The target is a bacterial PIN domain-containing protein.

Target sequence: MASLIYLDTHVVVWLYALGKDAVPPLVMERLLATEEIRISPMVRLELQYLYEIGRVSQPPLPVLDTLTTALDLQFCPAPFAAVIREAESQTWTRDPFDRLIVAQAALFGAMLISKDSTIQDHYPHAFWE

Starting binder sequence: QTFAEKVKAFAGEVSPERAERLADYLGRYPDLARLADEGKVEEAAARFDEIMEEAEEAGDEEGYDKMLSLKRLYELIR

In silico complex, binder last:
Amino acid sequence: MASLIYLDTHVVVWLYALGKDAVPPLVMERLLATEEIRISPMVRLELQYLYEIGRVSQPPLPVLDTLTTALDLQFCPAPFAAVIREAESQTWTRDPFDRLIVAQAALFGAMLISKDSTIQDHYPHAFWE
Amino acid sequence: QTFAEKVKAFAGEVSPERAERLADYLGRYPDLARLADEGKVEEAAARFDEIMEEAEEAGDEEGYDKMLSLKRLYELIR
Repeated sequence: MASLIYLDTHVVVWLYALGKDAVPPLVMERLLATEEIRISPMVRLELQYLYEIGRVSQPPLPVLDTLTTALDLQFCPAPFAAVIREAESQTWTRDPFDRLIVAQAALFGAMLISKDSTIQDHYPHAFWE
Repeated sequence: QTFAEKVKAFAGEVSPERAERLADYLGRYPDLARLADEGKVEEAAARFDEIMEEAEEAGDEEGYDKMLSLKRLYELIR
């Protein structure tokens, strides 16, 4: 069974605000069963961007500290150059956040929890059921 | 746009039913809703904590969880 899961930015935000009811029961089942949950450092950067443009009123650190404590969240350890080389193949998106987030999951063949329909259509291990 | 409206918009992306339950629960505390709408951040934070403490003392786990969600939403989307 796959033991490594990545979270997209909106999933981080939803879990922070709404807790375990933020995701479908099958997603929660996978999160509880997995050995490791990761996020891309680009998730942190995207949270900062959302804060700067006023879409969220809280900076990233309190959100991430809460989830790190609750879920033992880890940042992806992949070297940035390797992430960029993988991202070159993610040609279906020009959104740099999505592109790098998907690339980091892809380097490890990991499940990526995301509701985004474009990611669902193009990343075979995207999961939202 | 009121805090209740923002709660419905945000939580509605995940679950319309949960959005309605949270907004209805906020409606039980019109003083908190007013503080949030007026941007009185520290006063709203104190009121959230007071309500959560009362729920904990009463053994109202559901009320505590709803108010915690509302507090976190306020911190996130105010």

Every structure and outcome below is a computed prediction, and none has been tested experimentally.

## Variant 1

Problem: Binder Arg18 forms a salt bridge with target Asp21 and hydrogen-bonds to target Leu18's backbone, while binder Ser69 bonds to target Ala17's backbone. Is Arg18Trp+Ser69Ile predicted to bind worse than the start?

Solution: Yes, far worse. No reliable binding arrangement emerges. Lost polar contacts or added bulk could be responsible, but the mutations' effects cannot be separated.

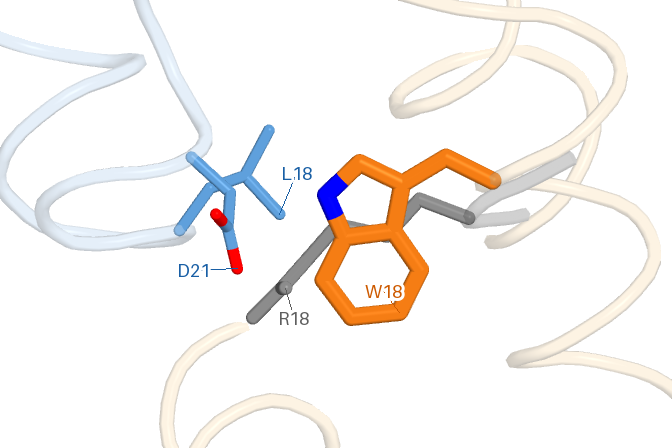
Arg18Trp, with the old side chain gray, the new one orange, and target Leu18 and Asp21 blue. The close-ups each come from a single predicted structure, whose polar contacts are dashed; some don't hold up in repeat predictions, and the text doesn't count them.

## Variant 2

Problem: Ile77, in the binder's fifth helix, grazes target Ser57. Could Ile77Leu boost predicted affinity?

Solution: Yes, it likely does, and this becomes the running best. Leu77 only brushes target Arg55 and Ser57, while binder Glu75 loses a backbone bond to target Gln58. The contacts do not explain the gain.

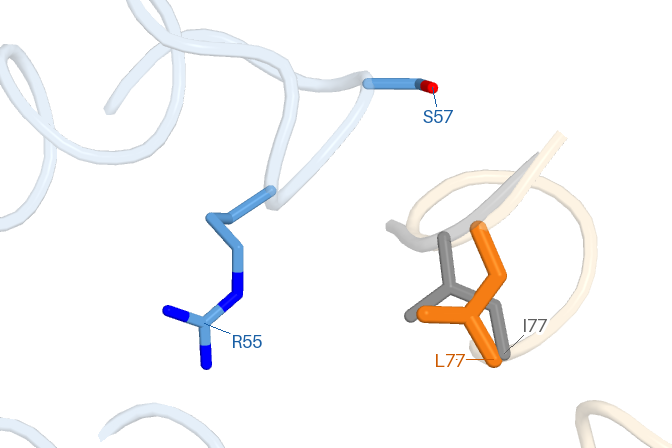
Ile77Leu beside target Arg55 and Ser57.

## Variant 3

Problem: Binder Ser69 contacts target Ala17 and Leu18, while binder Glu75 hydrogen-bonds to target Tyr16 and rests against Gln58. Would Ser69Phe+Glu75Asn improve the binder?

Solution: Probably not; it looks worse. The modelled binder docks differently, with Phe69 against target Glu29, Leu32 and Ala33, and Asn75 bonding to the backbone of target Thr69 and Ala70. The pair may fit the original site poorly.

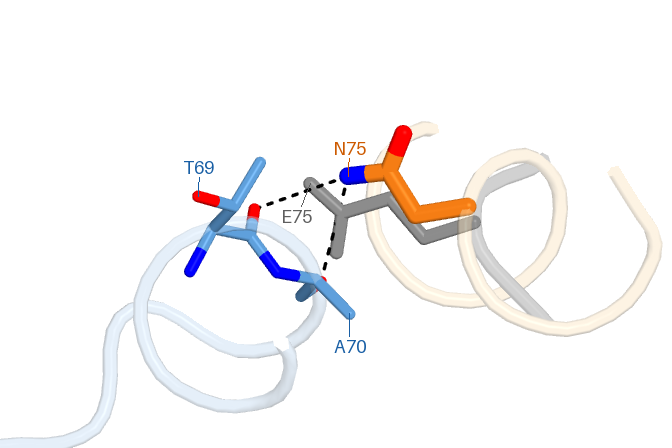
Glu75Asn near target Thr69 and Ala70, with the old binder overlaid on the new pose.

## Variant 4

Problem: Val14, in the binder's first helix, nestles against target Trp14, Leu18 and Ala22. Is Val14Tyr expected to bind worse than the running best?

Solution: Yes, much worse. The binder has no convincing placement, suggesting that this nonpolar patch lacks room for tyrosine's large, hydroxyl-tipped ring.

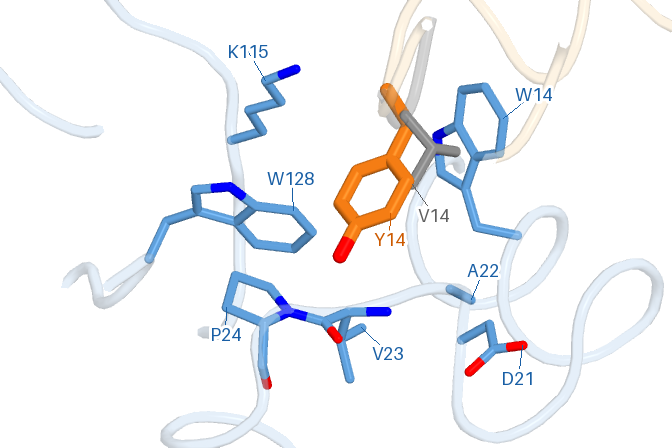
Val14Tyr among target Trp14, Asp21, Ala22, Val23, Pro24, Lys115 and Trp128.

## Variant 5

Problem: The binder's terminal Arg78 hydrogen-bonds through its backbone to target Ser57. Could Arg78Thr strengthen binding?

Solution: No, predicted binding stays about level, and Arg78 remains. Thr78 only skims target Ser57, so arginine's side chain probably contributes little.

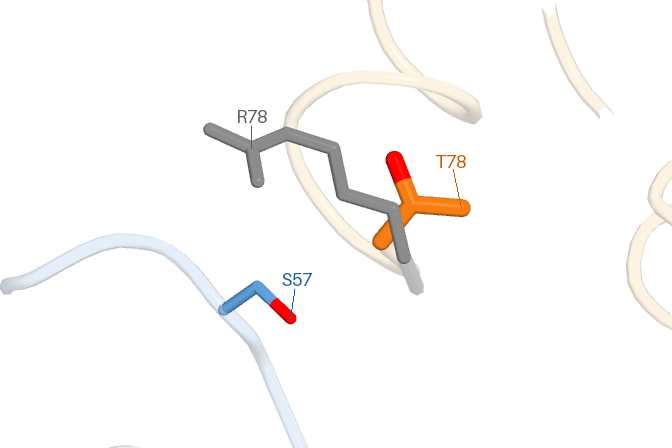
Arg78Thr beside target Ser57.

## Variant 6

Problem: Leu76, in the binder's fifth helix, lies against target Tyr16 and Val56 and shares a backbone hydrogen bond with Ser57. Would Leu76Val make the binder better?

Solution: Probably not; it looks far worse. Val76 keeps target Tyr16 and Ser57 but loses Val56, and binder Phe10 loses target Ala17, though other contacts form. Valine's shorter reach and poorer fit to helices may both matter.

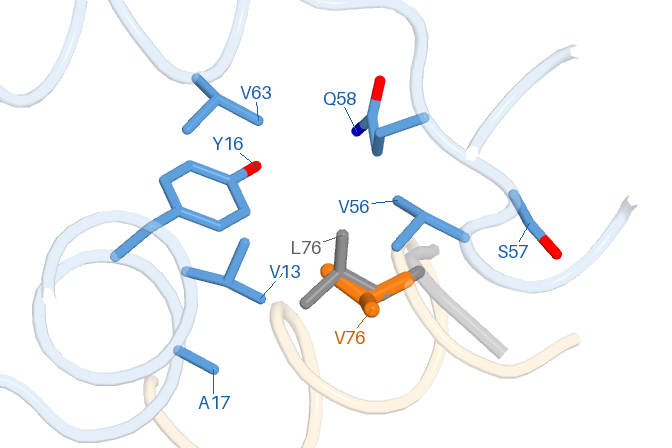
Leu76Val with nearby target residues, including Tyr16, Val56 and Ser57.

## Variant 7

Problem: Binder Phe10 covers target Val13, Trp14, Ala17 and Leu18, while binder Glu75 meets target Tyr16 and Gln58. Does Phe10Leu+Glu75Ser bind worse than the running best?

Solution: Yes, it is predicted to be far worse, with no dependable complex. Leucine may cover the hydrophobic patch less fully than an aromatic ring, although neither mutation is isolated.

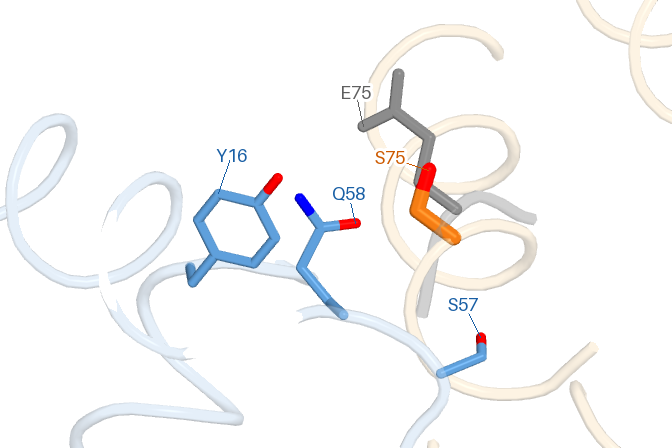
Glu75Ser near target Tyr16, Ser57 and Gln58.

## Variant 8

Problem: Binder Glu75 hydrogen-bonds to target Tyr16 and leans on Gln58. Could Glu75Tyr raise affinity?

Solution: No, computed binding is comparable, so Glu75 stays. Tyr75 keeps the contact with target Gln58 without the hydrogen bond, which suggests that bond is dispensable.

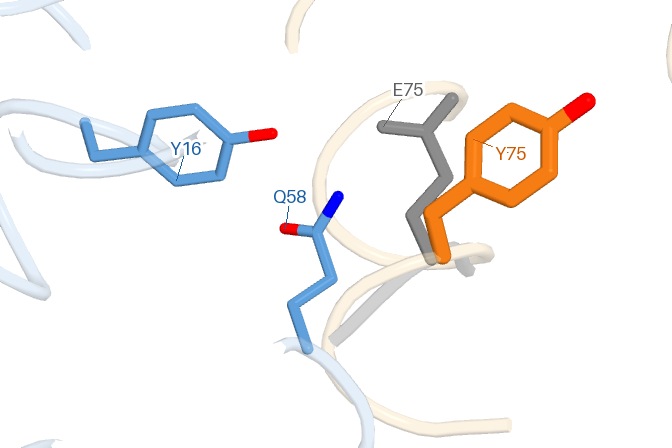
Glu75Tyr beside target Tyr16 and Gln58.

## Variant 9

Problem: In the running best's second helix, Arg18 bonds to the backbone of target Asp21 and Val23, while Arg21 hardly reaches target Asp21. Would Arg18Leu+Arg21Lys improve the binder?

Solution: Probably, yes, by a large margin, and both mutations carry forward. Binder Leu18 settles against target Leu18 and Asp21, and binder Lys21 forms a salt bridge with that aspartate. Binder Val14 gains a backbone bond to target Lys115, while Glu75 loses its bond to target Tyr16. Nonpolar packing beside a charge pair plausibly explains the joint gain.

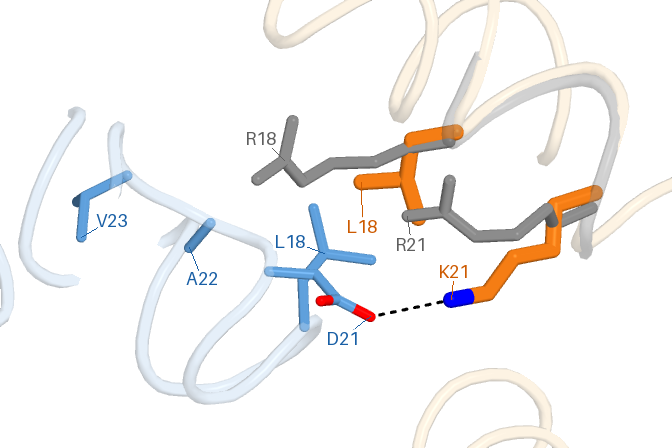
Arg18Leu+Arg21Lys with target Leu18, Asp21, Ala22 and Val23.

## Variant 10

Problem: Leu73, in the binder's fifth helix, presses on target Ala17 and Leu18. Is Leu73Ile worse at binding than the running best?

Solution: No, it is predicted to be better and becomes the running best. Ile73 touches those residues only lightly, binder Glu13 gains contact with target Trp14, and binder Val14 loses target Leu18. The helices may settle differently, but the contacts offer no clear explanation.

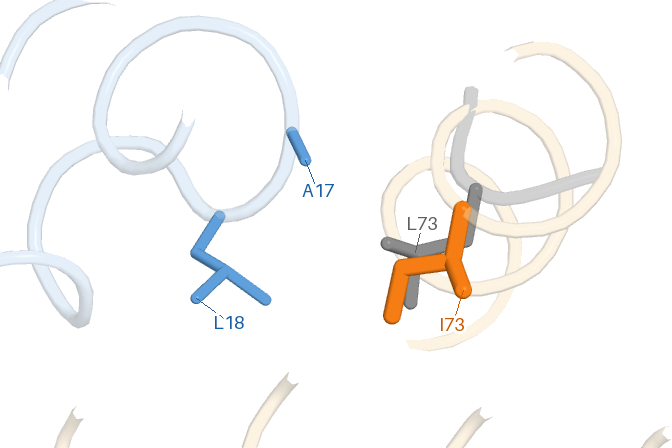
Leu73Ile beside target Ala17 and Leu18.

## Variant 11

Problem: Binder Leu18 sits against target Leu18 and Asp21. Could Leu18Lys boost affinity?

Solution: No, it reduces predicted binding. Lys18 bonds to target Asp21's backbone but leaves target Leu18, and binder Lys21 loses its salt bridge. A second positive charge may compete for the aspartate while sacrificing nonpolar contact.

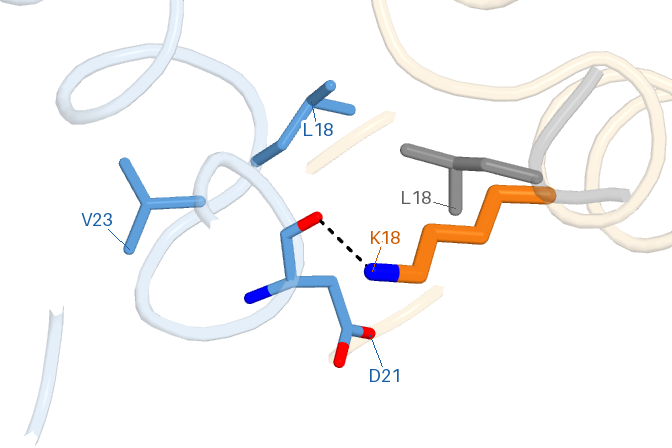
Leu18Lys near target Leu18, Asp21 and Val23.

## Variant 12

Problem: Glu13, in the binder's first helix, lies against target Trp14 and bonds through its backbone to target Lys115. Would Glu13Phe make the binder better?

Solution: Probably not; it looks worse. Phe13 keeps both interactions, so the contacts leave the decline unexplained. Losing negative charge near target Lys115 is one possible cause.

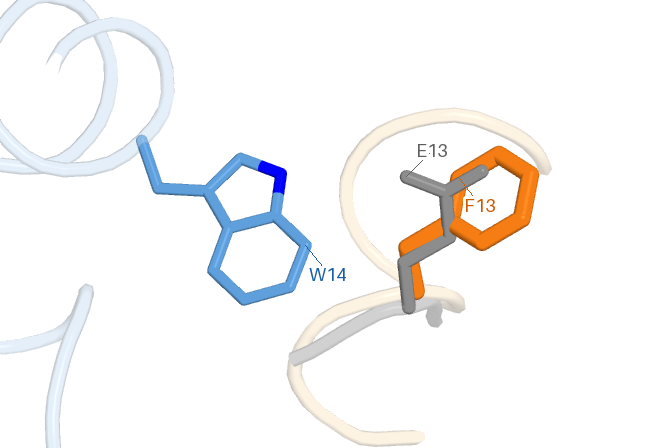
Glu13Phe beside target Trp14.

## Variant 13

Problem: Binder Phe10 spans target Val13, Trp14, Ala17 and Leu18, and binder Ile73 grazes the last two. Is Phe10Ala+Ile73Pro expected to bind worse than the running best?

Solution: Yes, far worse, and the binder cannot be placed reliably. Alanine removes a broad hydrophobic surface, and proline tends to break helices. Either or both could be responsible.

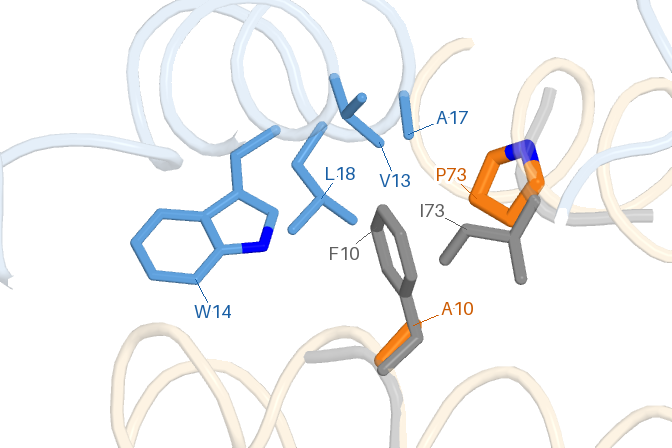
Phe10Ala+Ile73Pro with target Val13, Trp14, Ala17 and Leu18.

## Variant 14

Problem: Arg72, in the binder's fifth helix, lies along target Tyr16 and Ala17 and hydrogen-bonds to that tyrosine's backbone. Could Arg72Trp tighten binding?

Solution: No, predicted binding falls sharply. Trp72 touches both residues but lacks the bond, and binder Ser69 loses its own bond to target Ala17. A rigid ring apparently cannot replace arginine's flexible reach to the backbone.

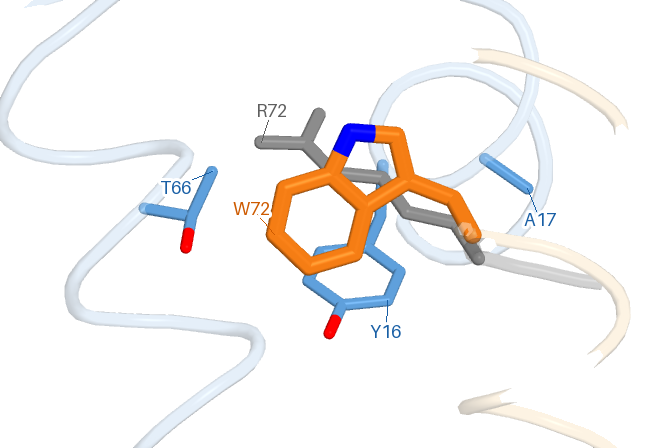
Arg72Trp near target Tyr16, Ala17 and Thr66.

## Variant 15

Problem: In the current running best, Leu76 touches target Tyr16 and keeps its backbone bond with Ser57. Would Leu76Val help in this setting?

Solution: Probably not; it again looks far worse. Val76 retains both interactions and even reaches target Val56, while binder Val14 loses its bond to target Lys115. Lost Val56 contact therefore cannot explain both valine results, and branching next to the helix backbone is a likelier shared cause.

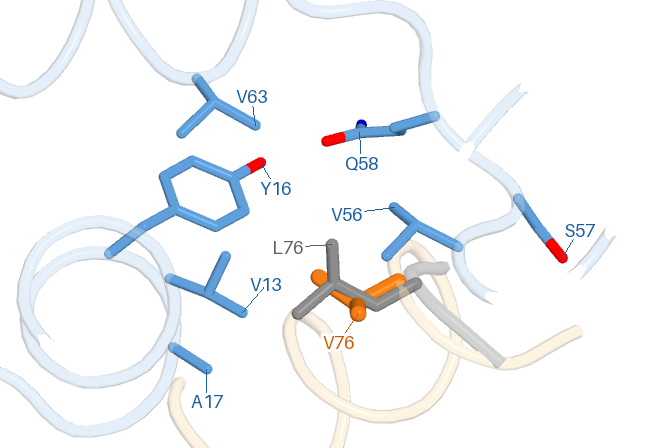
Leu76Val amid target residues including Tyr16, Val56 and Ser57.

## Variant 16

Problem: Binder Leu76 still meets target Tyr16 and Ser57. Is Leu76Phe a weaker binder than the running best?

Solution: Yes, it is predicted to be weaker. Phe76 keeps the backbone bond but trades target Tyr16 for Val13, Val56 and Val63, and binder Glu75 loses target Gln58. Shape seems to matter here beyond hydrophobicity alone.

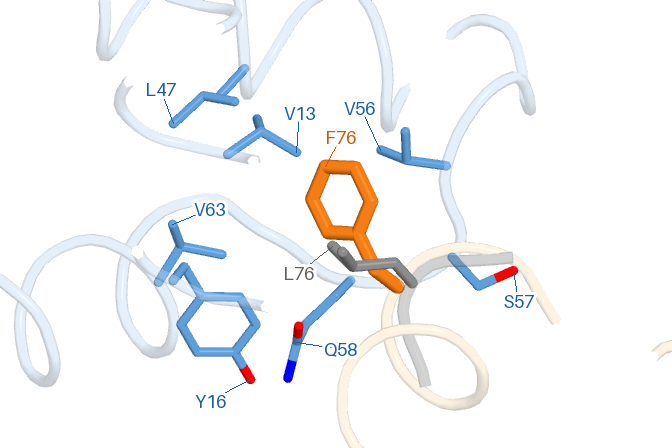
Leu76Phe amid target residues including Val13, Tyr16, Val56 and Val63.

## Variant 17

Problem: Binder Glu13 contacts target Trp14 and Lys115, while binder Glu75 touches target Gln58 and once more bonds to Tyr16. Could Glu13Asp+Glu75His increase affinity?

Solution: No, modelled binding stays about level, and neither mutation is kept. Asp13 preserves glutamate's charge and contacts, while His75 retains only target Gln58. The bond to target Tyr16 again appears optional.

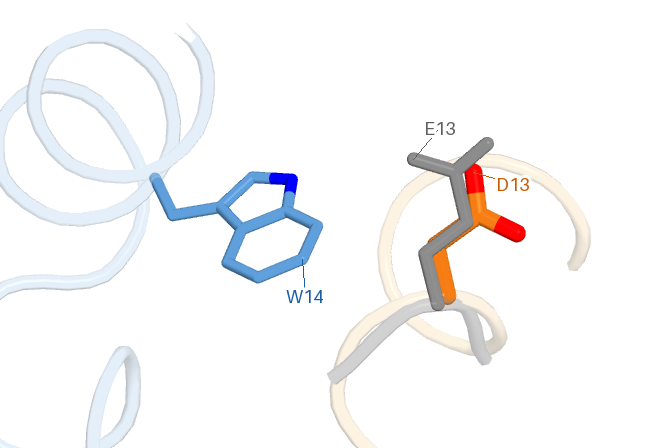
Glu13Asp beside target Trp14.

## Variant 18

Problem: Ser69, in the binder's fifth helix, bonds to target Ala17's backbone and touches target Leu18. Would Ser69Phe alone improve the binder?

Solution: Probably not; it looks much worse. Phe69 lies against target Leu18 and Asp21 without the hydrogen bond, and binder Lys21 loses its salt bridge. The ring probably crowds a spot suited to a small polar group, consistent with both earlier paired mutations involving Ser69.

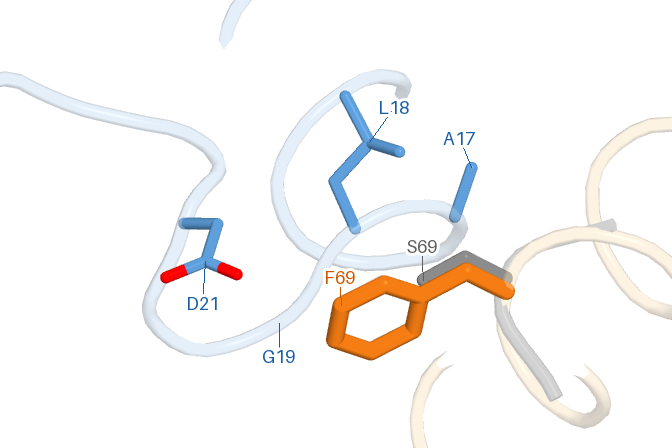
Ser69Phe near target Ala17, Leu18, Gly19 and Asp21.

## The overall best

The best design is variant 10, which carries Arg18Leu+Arg21Lys+Leu73Ile+Ile77Leu. It is predicted to bind far better than the start, with a confidently modelled interface.

Final sequence: QTFAEKVKAFAGEVSPELAEKLADYLGRYPDLARLADEGKVEEAAARFDEIMEEAEEAGDEEGYDKMLSLKRIYELLR

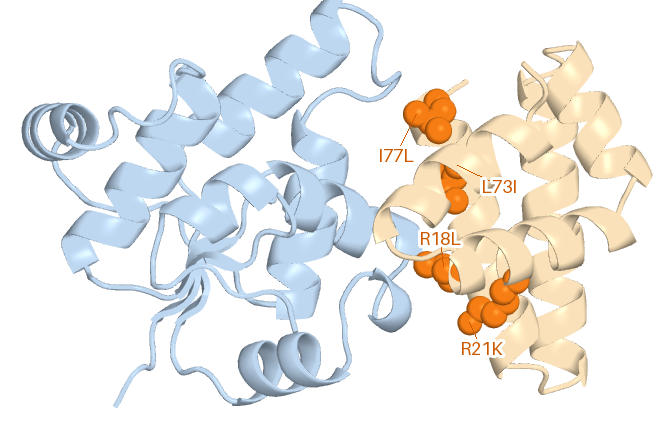
The final complex, with the target pale blue, the binder pale orange, and side chains that differ from the start as orange spheres.

## What this target wants

The predictions favor hydrophobic cover for target Val13, Trp14, Ala17 and Leu18, supplied by the binder's aromatic Phe10, compact Val14 and aliphatic Leu18. Around that patch, they favor binder Lys21 pairing with target Asp21, and small Ser69 and long Arg72 hydrogen-bonding to the target backbone. The case for Phe10 and Lys21 rests on contacts and paired mutations.

Among the residues compared, the predictions prefer isoleucine at binder position 73, leucine at 76 and 77, and an acidic side chain at 13, while 75 and 78 tolerate some change. They disfavor large rings at binder positions 13, 14, 69, 72 and 76, positive charge at 18, and valine at 76.